Shaping a minibinder against the spore protein Tlp

Our starting design was a 90-residue minibinder that laid its third and fourth helices against the helices of Tlp, a small, acid-soluble spore protein from Bacillota. Every structure here was computed, and every effect on binding was calculated rather than measured.

The target: MHKPKPDDRSNNAERIENNIGHTMQNLNEARDFAKAHADELSETDKRRIEEKNQRRERAIEGMREEIKDEVHDQQHRS

The starting binder: SDDEELDKKVKDVADAIKAIGLSKEKEQELINALNEVAKAKKSRKSRAKKLLALLNLMLLIAKYTKDSSISPRKILFNPFQKLLKTVTSQ

Predicted structure:
């Protein structure tokens, strides 16, 4: 069972650590593929690649916001 | 030492950033974000603070390399991955 639970914050940070590198790699590879094959890709294929990359970018932003909130809470506790 | 290993990884990423050929303003912004990652690791900041610094750098890399040629992203990939592993290791 590898499903993280909402209230297990140590597993959440570990999951983010593991995802950072893979997400950047996937984003860069998809961008490189789309540029190298721009003349060969259909408009549907281009749209699908861009949609996946937008999801990857939103995932990175979401991880940052999640961690930013954790840092904020640490700084304001007494 | 761990600091010497970190410094080598930071230098490798800094050299890759400088090789991209971005404007000086964008290059400096990336170098500043890179230095925040190094500072967080050397200061033994919490896991959350180290991850925040890494994500800030990662978002800037993604932003400033979006329209660049394929070569700049390939140049950054390996050194960034090595830095990530060094900063997140226990």
């Amino acid at each position: 069972m590898h499903k993280p639970k909402p209230d297990d914050r140590s597993n959440n940070a570990e999951r983010i650590e593991n995802n950072i590198g893979h997400t950047m790699q996937n984003l860069n590879e998809a961008r490189d593929f789309a540029k190298a094959h721009a003349d060969e890709l259909s408009e549907t294929d281009k749209r699908r690649i861009e949609e996946k990359n937008q999801r990857r970018e939103r995932a990175i932003e979401g991880m940052r916001e999640e961690i930013k909130d954790e840092v904020h809470d640490q700084q304001h506790r007494s | 030492s761990d600091d010497e290993e970190l410094d080598k990884k930071v230098k490798d990423v800094a050299d890759a950033i400088k090789a991209i050929g971005l404007s000086k303003e964008k290059e400096q912004e990336l170098i500043n974000a890179l230095n925040e990652v190094a500072k967080a690791k050397k200061s033994r900041k919490s896991r959350a603070k180290k991850l925040l610094a890494l994500l800030n750098l990662m978002l800037l890399i993604a932003k400033y390399t979006k329209d660049s040629s394929i070569s700049p992203r390939k140049i950054l990939f390996n050194p960034f991955q090595k830095l990530l592993k060094t900063v997140t290791s226990q």

In the model, the binder's L51, L52, L55, M58 and L59 ran along helix 3, meeting a hydrophobic strip that included the target's I20, M24, I60 and I67. Helix 4 added F80 and L84, and charged residues lined the edges. A script chose the substitutions, always in the binder, and each design was compared with the best so far, which I'll call the template.

We began with D67I+K74S+Q81R. D67 had no steady partner, K74 grazed the target's D32, and Q81 grazed its G21 and Q25. The design came out far behind in the prediction. It could not be placed reliably on the target, and such slight original contacts don't explain why.

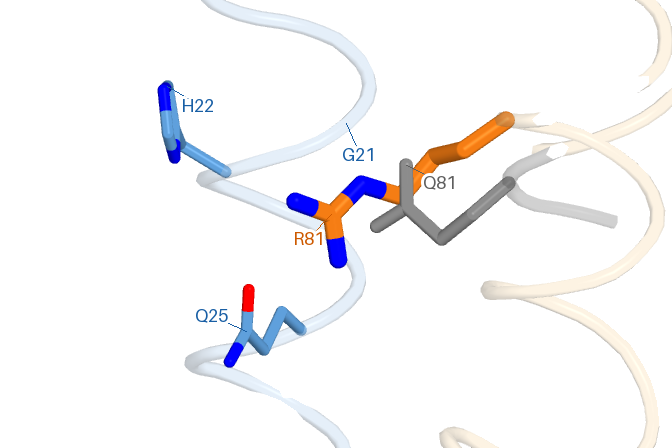
Q81R overlaid on the template's pose near the target's G21, H22 and Q25, with the old side chain gray, the new one orange and target residues blue. Only one of the repeated predictions is pictured each time, with dashes for its possible hydrogen bonds; a bond that most other predictions lack is treated as absent in the text.

In N56D+L59E+Q81D, N56 had hydrogen-bonded to the target's R64, L59 had rested on its I60, E61 and R64, and Q81 had skimmed its surface. This was expected to be a much weaker binder. No dependable pose emerged. Three new carboxylates, one beside the target's E61, may have brought too much negative charge.

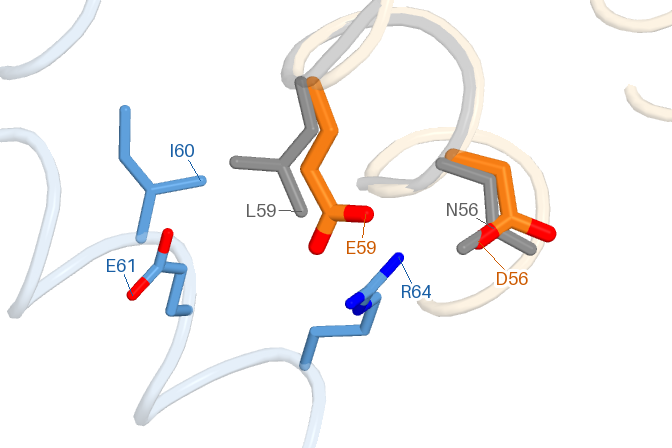
L59E and N56D overlaid on the template's pose, by the target's I60, E61 and R64.

R47K+K50R swapped two basic residues in helix 3. R47 had lain against the target's A13 and E17, forming a salt bridge with the latter, while K50 had no regular contact. The pair was predicted to strengthen binding and became the template. K47 kept the bridge and R50 found no steady partner, so the contacts leave the gain unexplained.

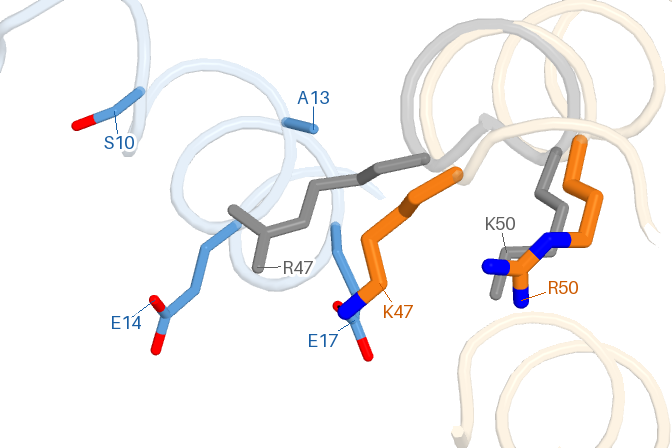
R47K and K50R beside the target's S10, A13, E14 and E17.

Next was L51A+K66T+L84R. L51 had touched the target's A13, E17 and I67, and L84 its I20. K66, in the loop between the helices, had leaned on the target's R31 and paired with its E50. The prediction put this design far behind, with no trustworthy pose. Losing two leucines and a salt bridge together was plausibly too much.

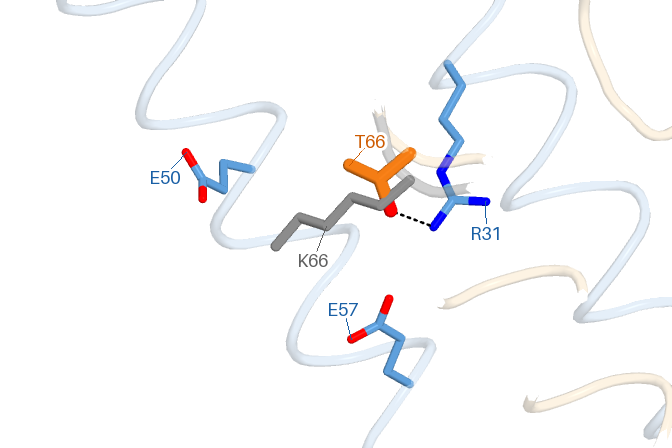
K66T with the target's R31, E50 and E57.

K49S+L51F+S69M+L84A changed the same two leucines, along with K49, which lay on the target's V71, and S69, which brushed its K35. Binding was predicted to weaken sharply, and the placement was uncertain. Phenylalanine might have crowded one site while alanine underfilled the other, though the four effects can't be separated.

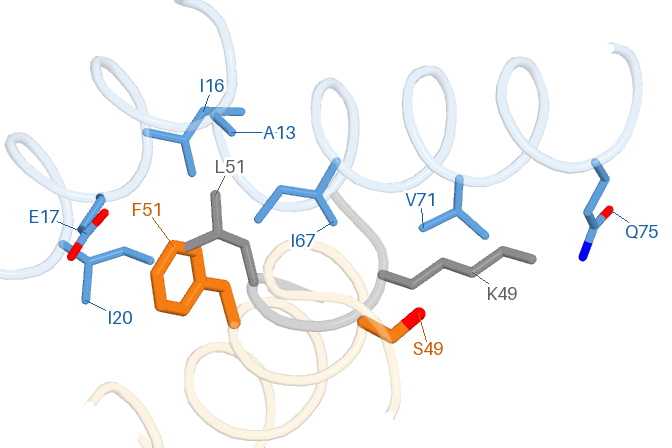
L51F and K49S among the target's A13, E17, I20, I67 and V71.

Then came L55Q+I61V+T65N+I70V. L55 had nestled among the target's I20, M63, R64 and I67. I61 had met its M24, T65 had grazed its R31, and I70 had covered its D32 and A36. We got what was expected to be a far weaker binder, lacking a settled pose. One suspect was the glutamine, since burying an amide without hydrogen-bond partners is costly.

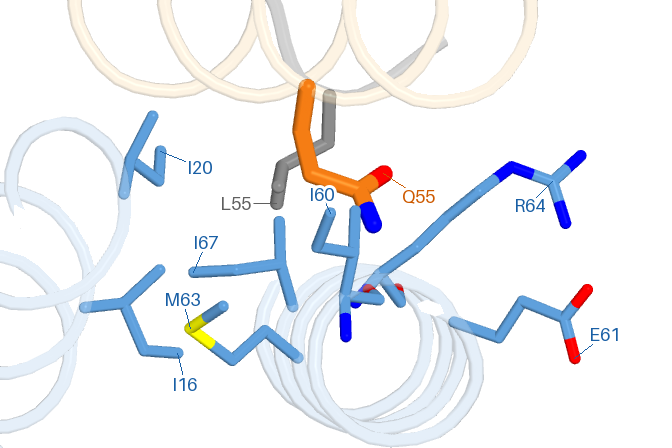
L55Q overlaid on the template's pose, amid the target's I20, M63, R64 and I67.

K47Y+L51I+L55Q replaced the lysine bridging to the target's E17 and the two leucines that shared its I67. It came out far behind in the prediction, again without a credible pose. The recurrence of L55Q added to the suspicion that this site needed a nonpolar residue, and left the tyrosine hard to judge.

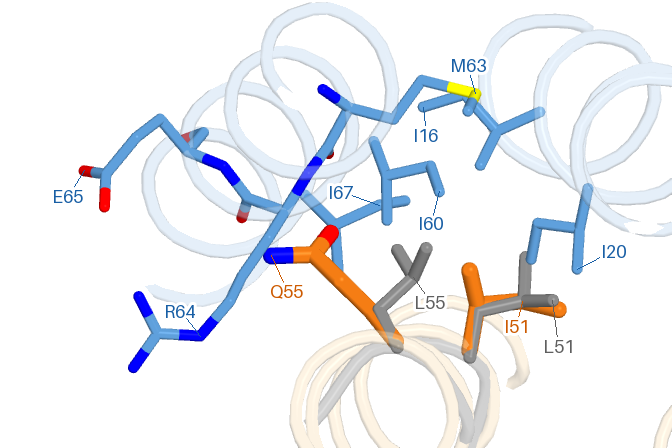
L55Q and L51I overlaid on the template's pose, near the target's I16, I20, M63 and I67.

In A48K+M58A+Q81L, A48 had sat against the target's E70, M58 had spanned its I20, M24 and I60, and Q81 had just reached its G21. This design came out ahead in the prediction and was carried forward. K48 formed a salt bridge with the target's E70, A58 retained only its M24, and L81 settled on its G21. Glycine leaves an open patch on a helix, which leucine may have covered well, but no substitution was tested alone.

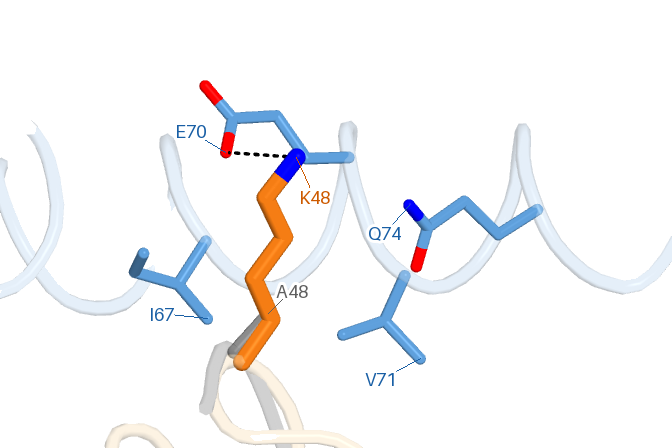
A48K facing the target's I67, E70, V71 and Q74.

We moved to L59M+K66E+R73L+L84F. L59 had touched the target's I60 and E61, K66 its R31 and E50, and L84 its I20. R73 had a hydrogen bond to the target's N28 and a salt bridge to its D32. The set was predicted to weaken binding. M59, L73 and F84 all found surfaces to rest on, but both salt bridges vanished, and E66 faced the target's E50 and E57. Trading attraction for repulsion probably outweighed the new packing.

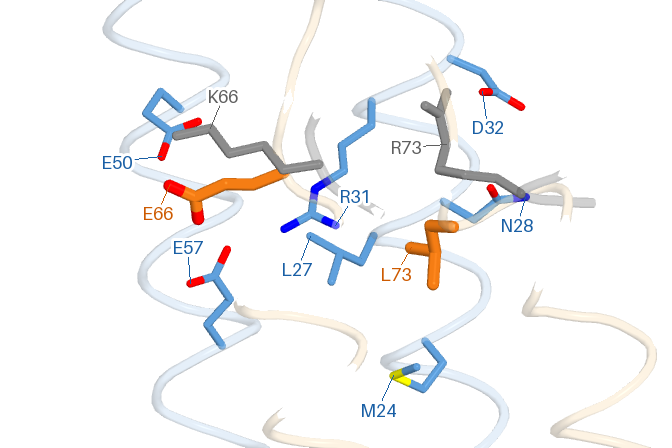
R73L and K66E with the target's L27, N28, R31, D32, E50 and E57.

A58K+A62M+K66Y enlarged two alanines that touched the target's M24, with A62 also hydrogen-bonding through its backbone to the target's R31. It also replaced the lysine paired with the target's E50. The result was expected to bind much more weakly and had no reliable pose. A charge on the hydrophobic strip, crowding at 62 or the missing bridge could each have contributed.

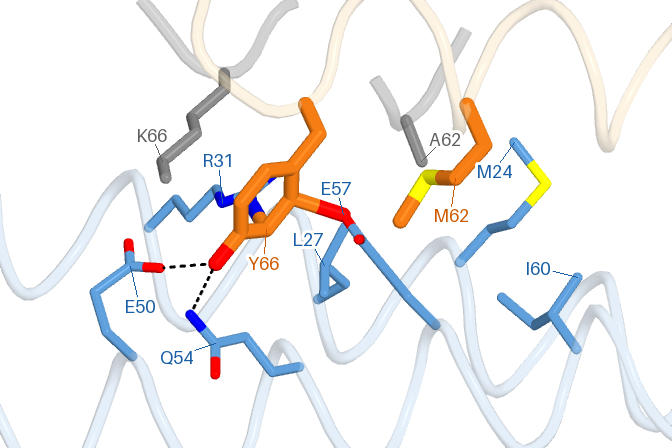
A62M and K66Y near the target's M24, L27, R31, E50 and E57.

Next we had K48A+S71K+F77N+P79A. K48 had bridged to the target's E70, and F77 had lain across its M24, Q25 and N28, while S71 and P79 made no lasting contact. The design was expected to be a stronger binder, and it became the template. N77 hydrogen-bonded to the target's N28, A48 made only glancing contacts, and K71 and A79 stayed clear. The bridge at 48 was apparently dispensable, and removing a proline may have steadied helix 4.

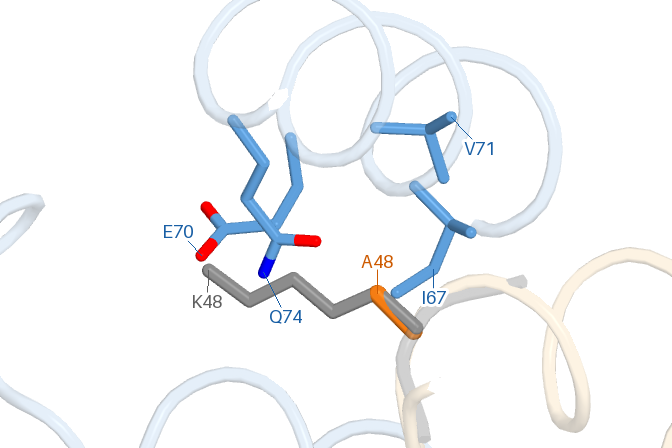
K48A beside the target's I67, E70, V71 and Q74.

L51Q+I61K+D67N altered the leucine on the target's A13, E17 and I67, the isoleucine on its M24, and an aspartate brushing its K35. In the prediction it fell far behind. Q51 hydrogen-bonded to the backbone of the target's A13 but let go of its I67, K61 hardly reached its M24, and N67 changed little. One hydrogen bond seemed poor compensation for the lost hydrophobic contacts.

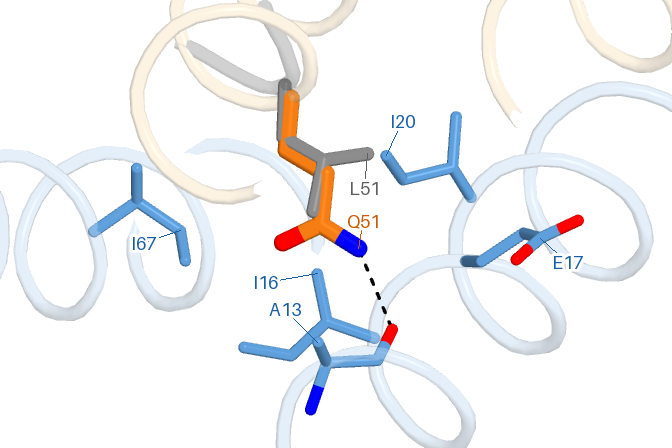
L51Q among the target's A13, I16, E17, I20 and I67.

With A62H+L81Y, rings replaced the alanine whose backbone bonded to the target's R31 and the leucine over its G21. A large weakening of binding was predicted. Y81 still covered that glycine, and H62 hydrogen-bonded to the target's R31 and E57. However, the binder's I61 left the target's M24, and its K66 lost the bridge to E50. The added bulk may have dislodged those neighbors, so new bonds were no guarantee of progress.

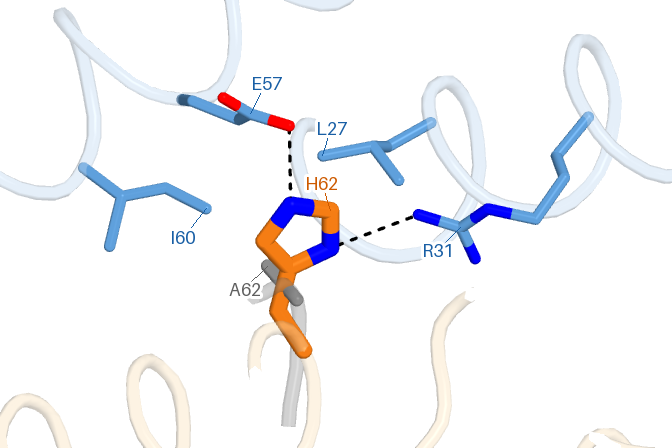
A62H with the target's L27, R31, E57 and I60.

I70V+N77A trimmed two residues in helix 4. I70 had contacted the target's D32, K35 and A36, and N77 had hydrogen-bonded to its N28. This design came out behind in the prediction. V70 no longer reached the target's A36, and A77 gave up the hydrogen bond, suggesting that one or both were now too short.

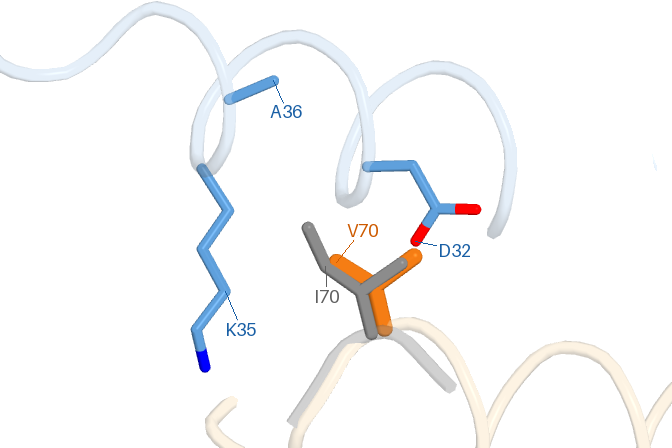
I70V against the target's D32, K35 and A36.

In L52I+L55D, L52 had rested on the target's R64, I67 and K68, and L55 on its I20, M63, R64 and I67. The pair was expected to make a far weaker binder, and no convincing pose was found. Burying aspartate among hydrophobic residues was the likelier problem, even with an arginine nearby.

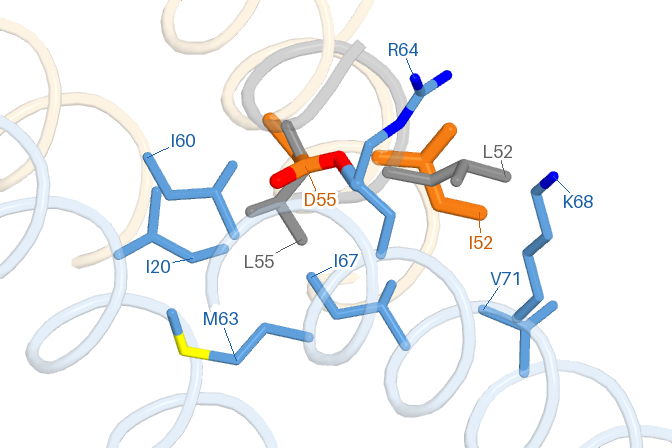
L55D and L52I by the target's I20, M63, R64, I67 and K68.

Then we had K47Y+L59K. K47 had formed the salt bridge with the target's E17, and L59 had lain on its I60 and E61. These substitutions were predicted to strengthen binding and entered the template. Y47 spread over the target's R9, A13, E14 and E17, hydrogen-bonding to that last glutamate. K59 paired with the target's E61, despite lying against its positive R64. Either the ring's broad contact or the new bridge could account for the gain. The tyrosine's earlier showing therefore probably reflected the leucine substitutions that accompanied it.

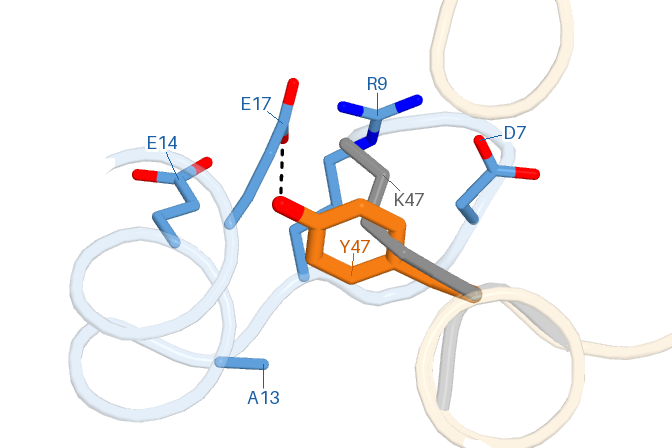
K47Y alongside the target's D7, R9, A13, E14 and E17.

T65Q+S89D changed two loop residues that only skimmed the target, at its R31 and R9 respectively. The design landed far behind in the prediction, with its placement unresolved. Those faint contacts offer no explanation.

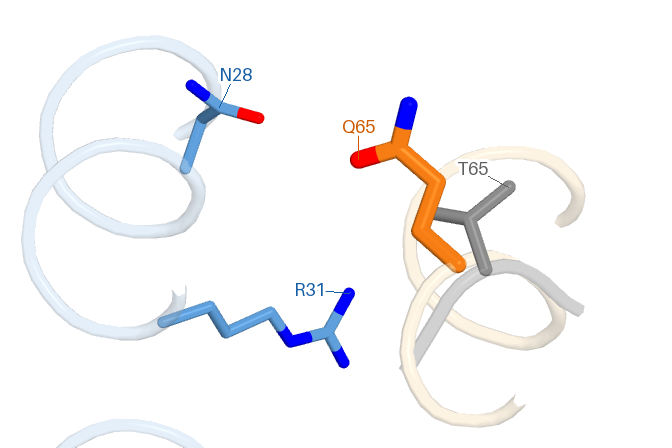
T65Q overlaid on the template's pose, near the target's N28 and R31.

L55G+K66A removed the leucine side chain lodged among the target's I20, M63, R64 and I67 and shortened the lysine on its R31 and E50. Binding was predicted to weaken greatly. Both replacements made only slight contact, and the salt bridge was gone. Glycine presumably left a cavity and may also have loosened the helix.

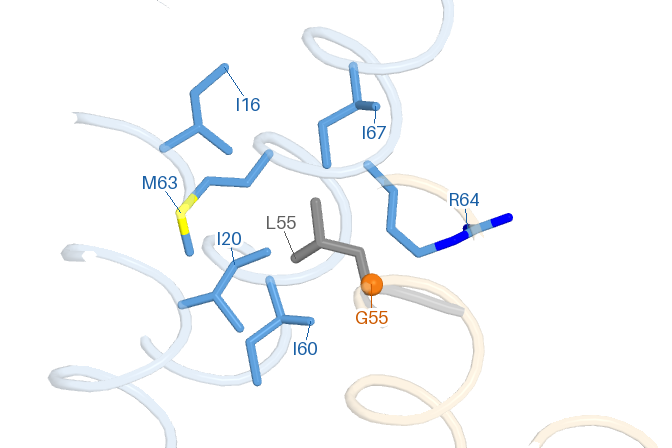
L55G amid the target's I20, I60, M63, R64 and I67.

L55V+I61V shortened that same leucine and the isoleucine on the target's M24. The design came out about level in the prediction, so the template stayed. V55 held the target's I20 and R64 but lost its M63 and I67, while V61 kept its contact. The binder's L51 and A58 picked up the target's I16 and I20, perhaps compensating. A smaller hydrophobic residue thus seemed tolerable at 55, whereas every design with glutamine, aspartate or glycine there had fared much worse.

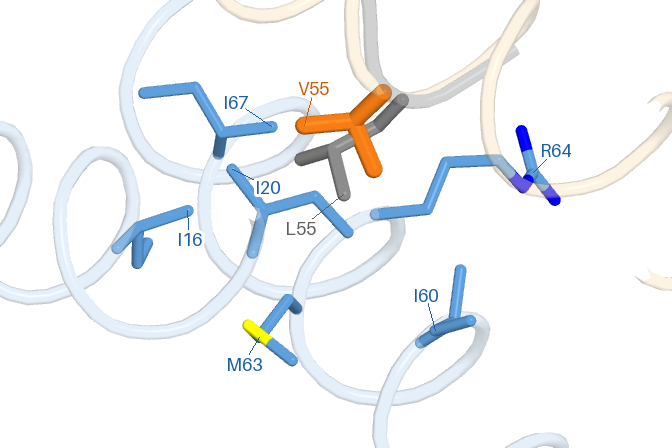
L55V amid the target's I16, I20, M63, R64 and I67.

The best design overall was therefore the template produced by K47Y+L59K. Relative to the start it carried R47Y+K50R+M58A+L59K+S71K+F77N+P79A+Q81L. It had a confidently modelled interface and was expected to be a much stronger binder than the starting design.

Its sequence: SDDEELDKKVKDVADAIKAIGLSKEKEQELINALNEVAKAKKSRKSYAKRLLALLNLAKLIAKYTKDSSIKPRKILNNAFLKLLKTVTSQ

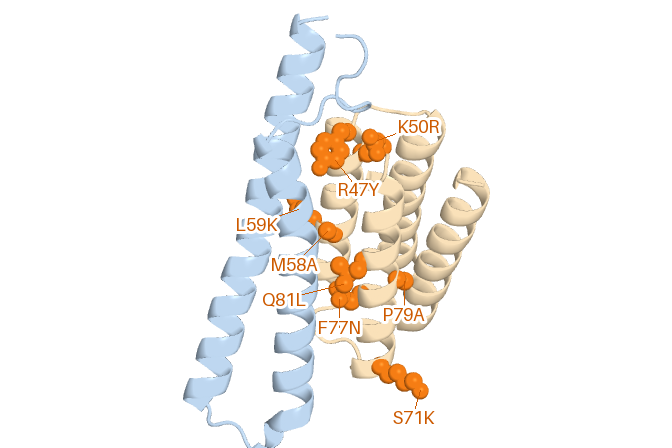
The whole final complex, with the target pale blue, the binder pale orange and side chains that differ from the start as orange spheres.

So what did this target want? The predictions favored a hydrophobic center, with the binder's L51, L52 and L55 around the target's I67, and its I61, F80 and L84 along the target's I20 and M24. Valine was tolerated at 55 and 61, but no design that replaced L51 or L84 advanced. Alanine served at 58 and 62, and leucine at 81 covered the target's G21.

Around that center, the predictions favored tyrosine at 47 over the target's A13 and E17, and positive side chains at 59, 66 and 73, facing its E61, E50 and D32. Isoleucine at 70 and asparagine at 77 were preferred to a shorter pair. They argued against polar residues or glycine at 55, polar residues at 51 and 61, bulk at 62, and acids at 59 or 66. Because the substitutions always came in groups, these preferences remain inferences from computed patterns.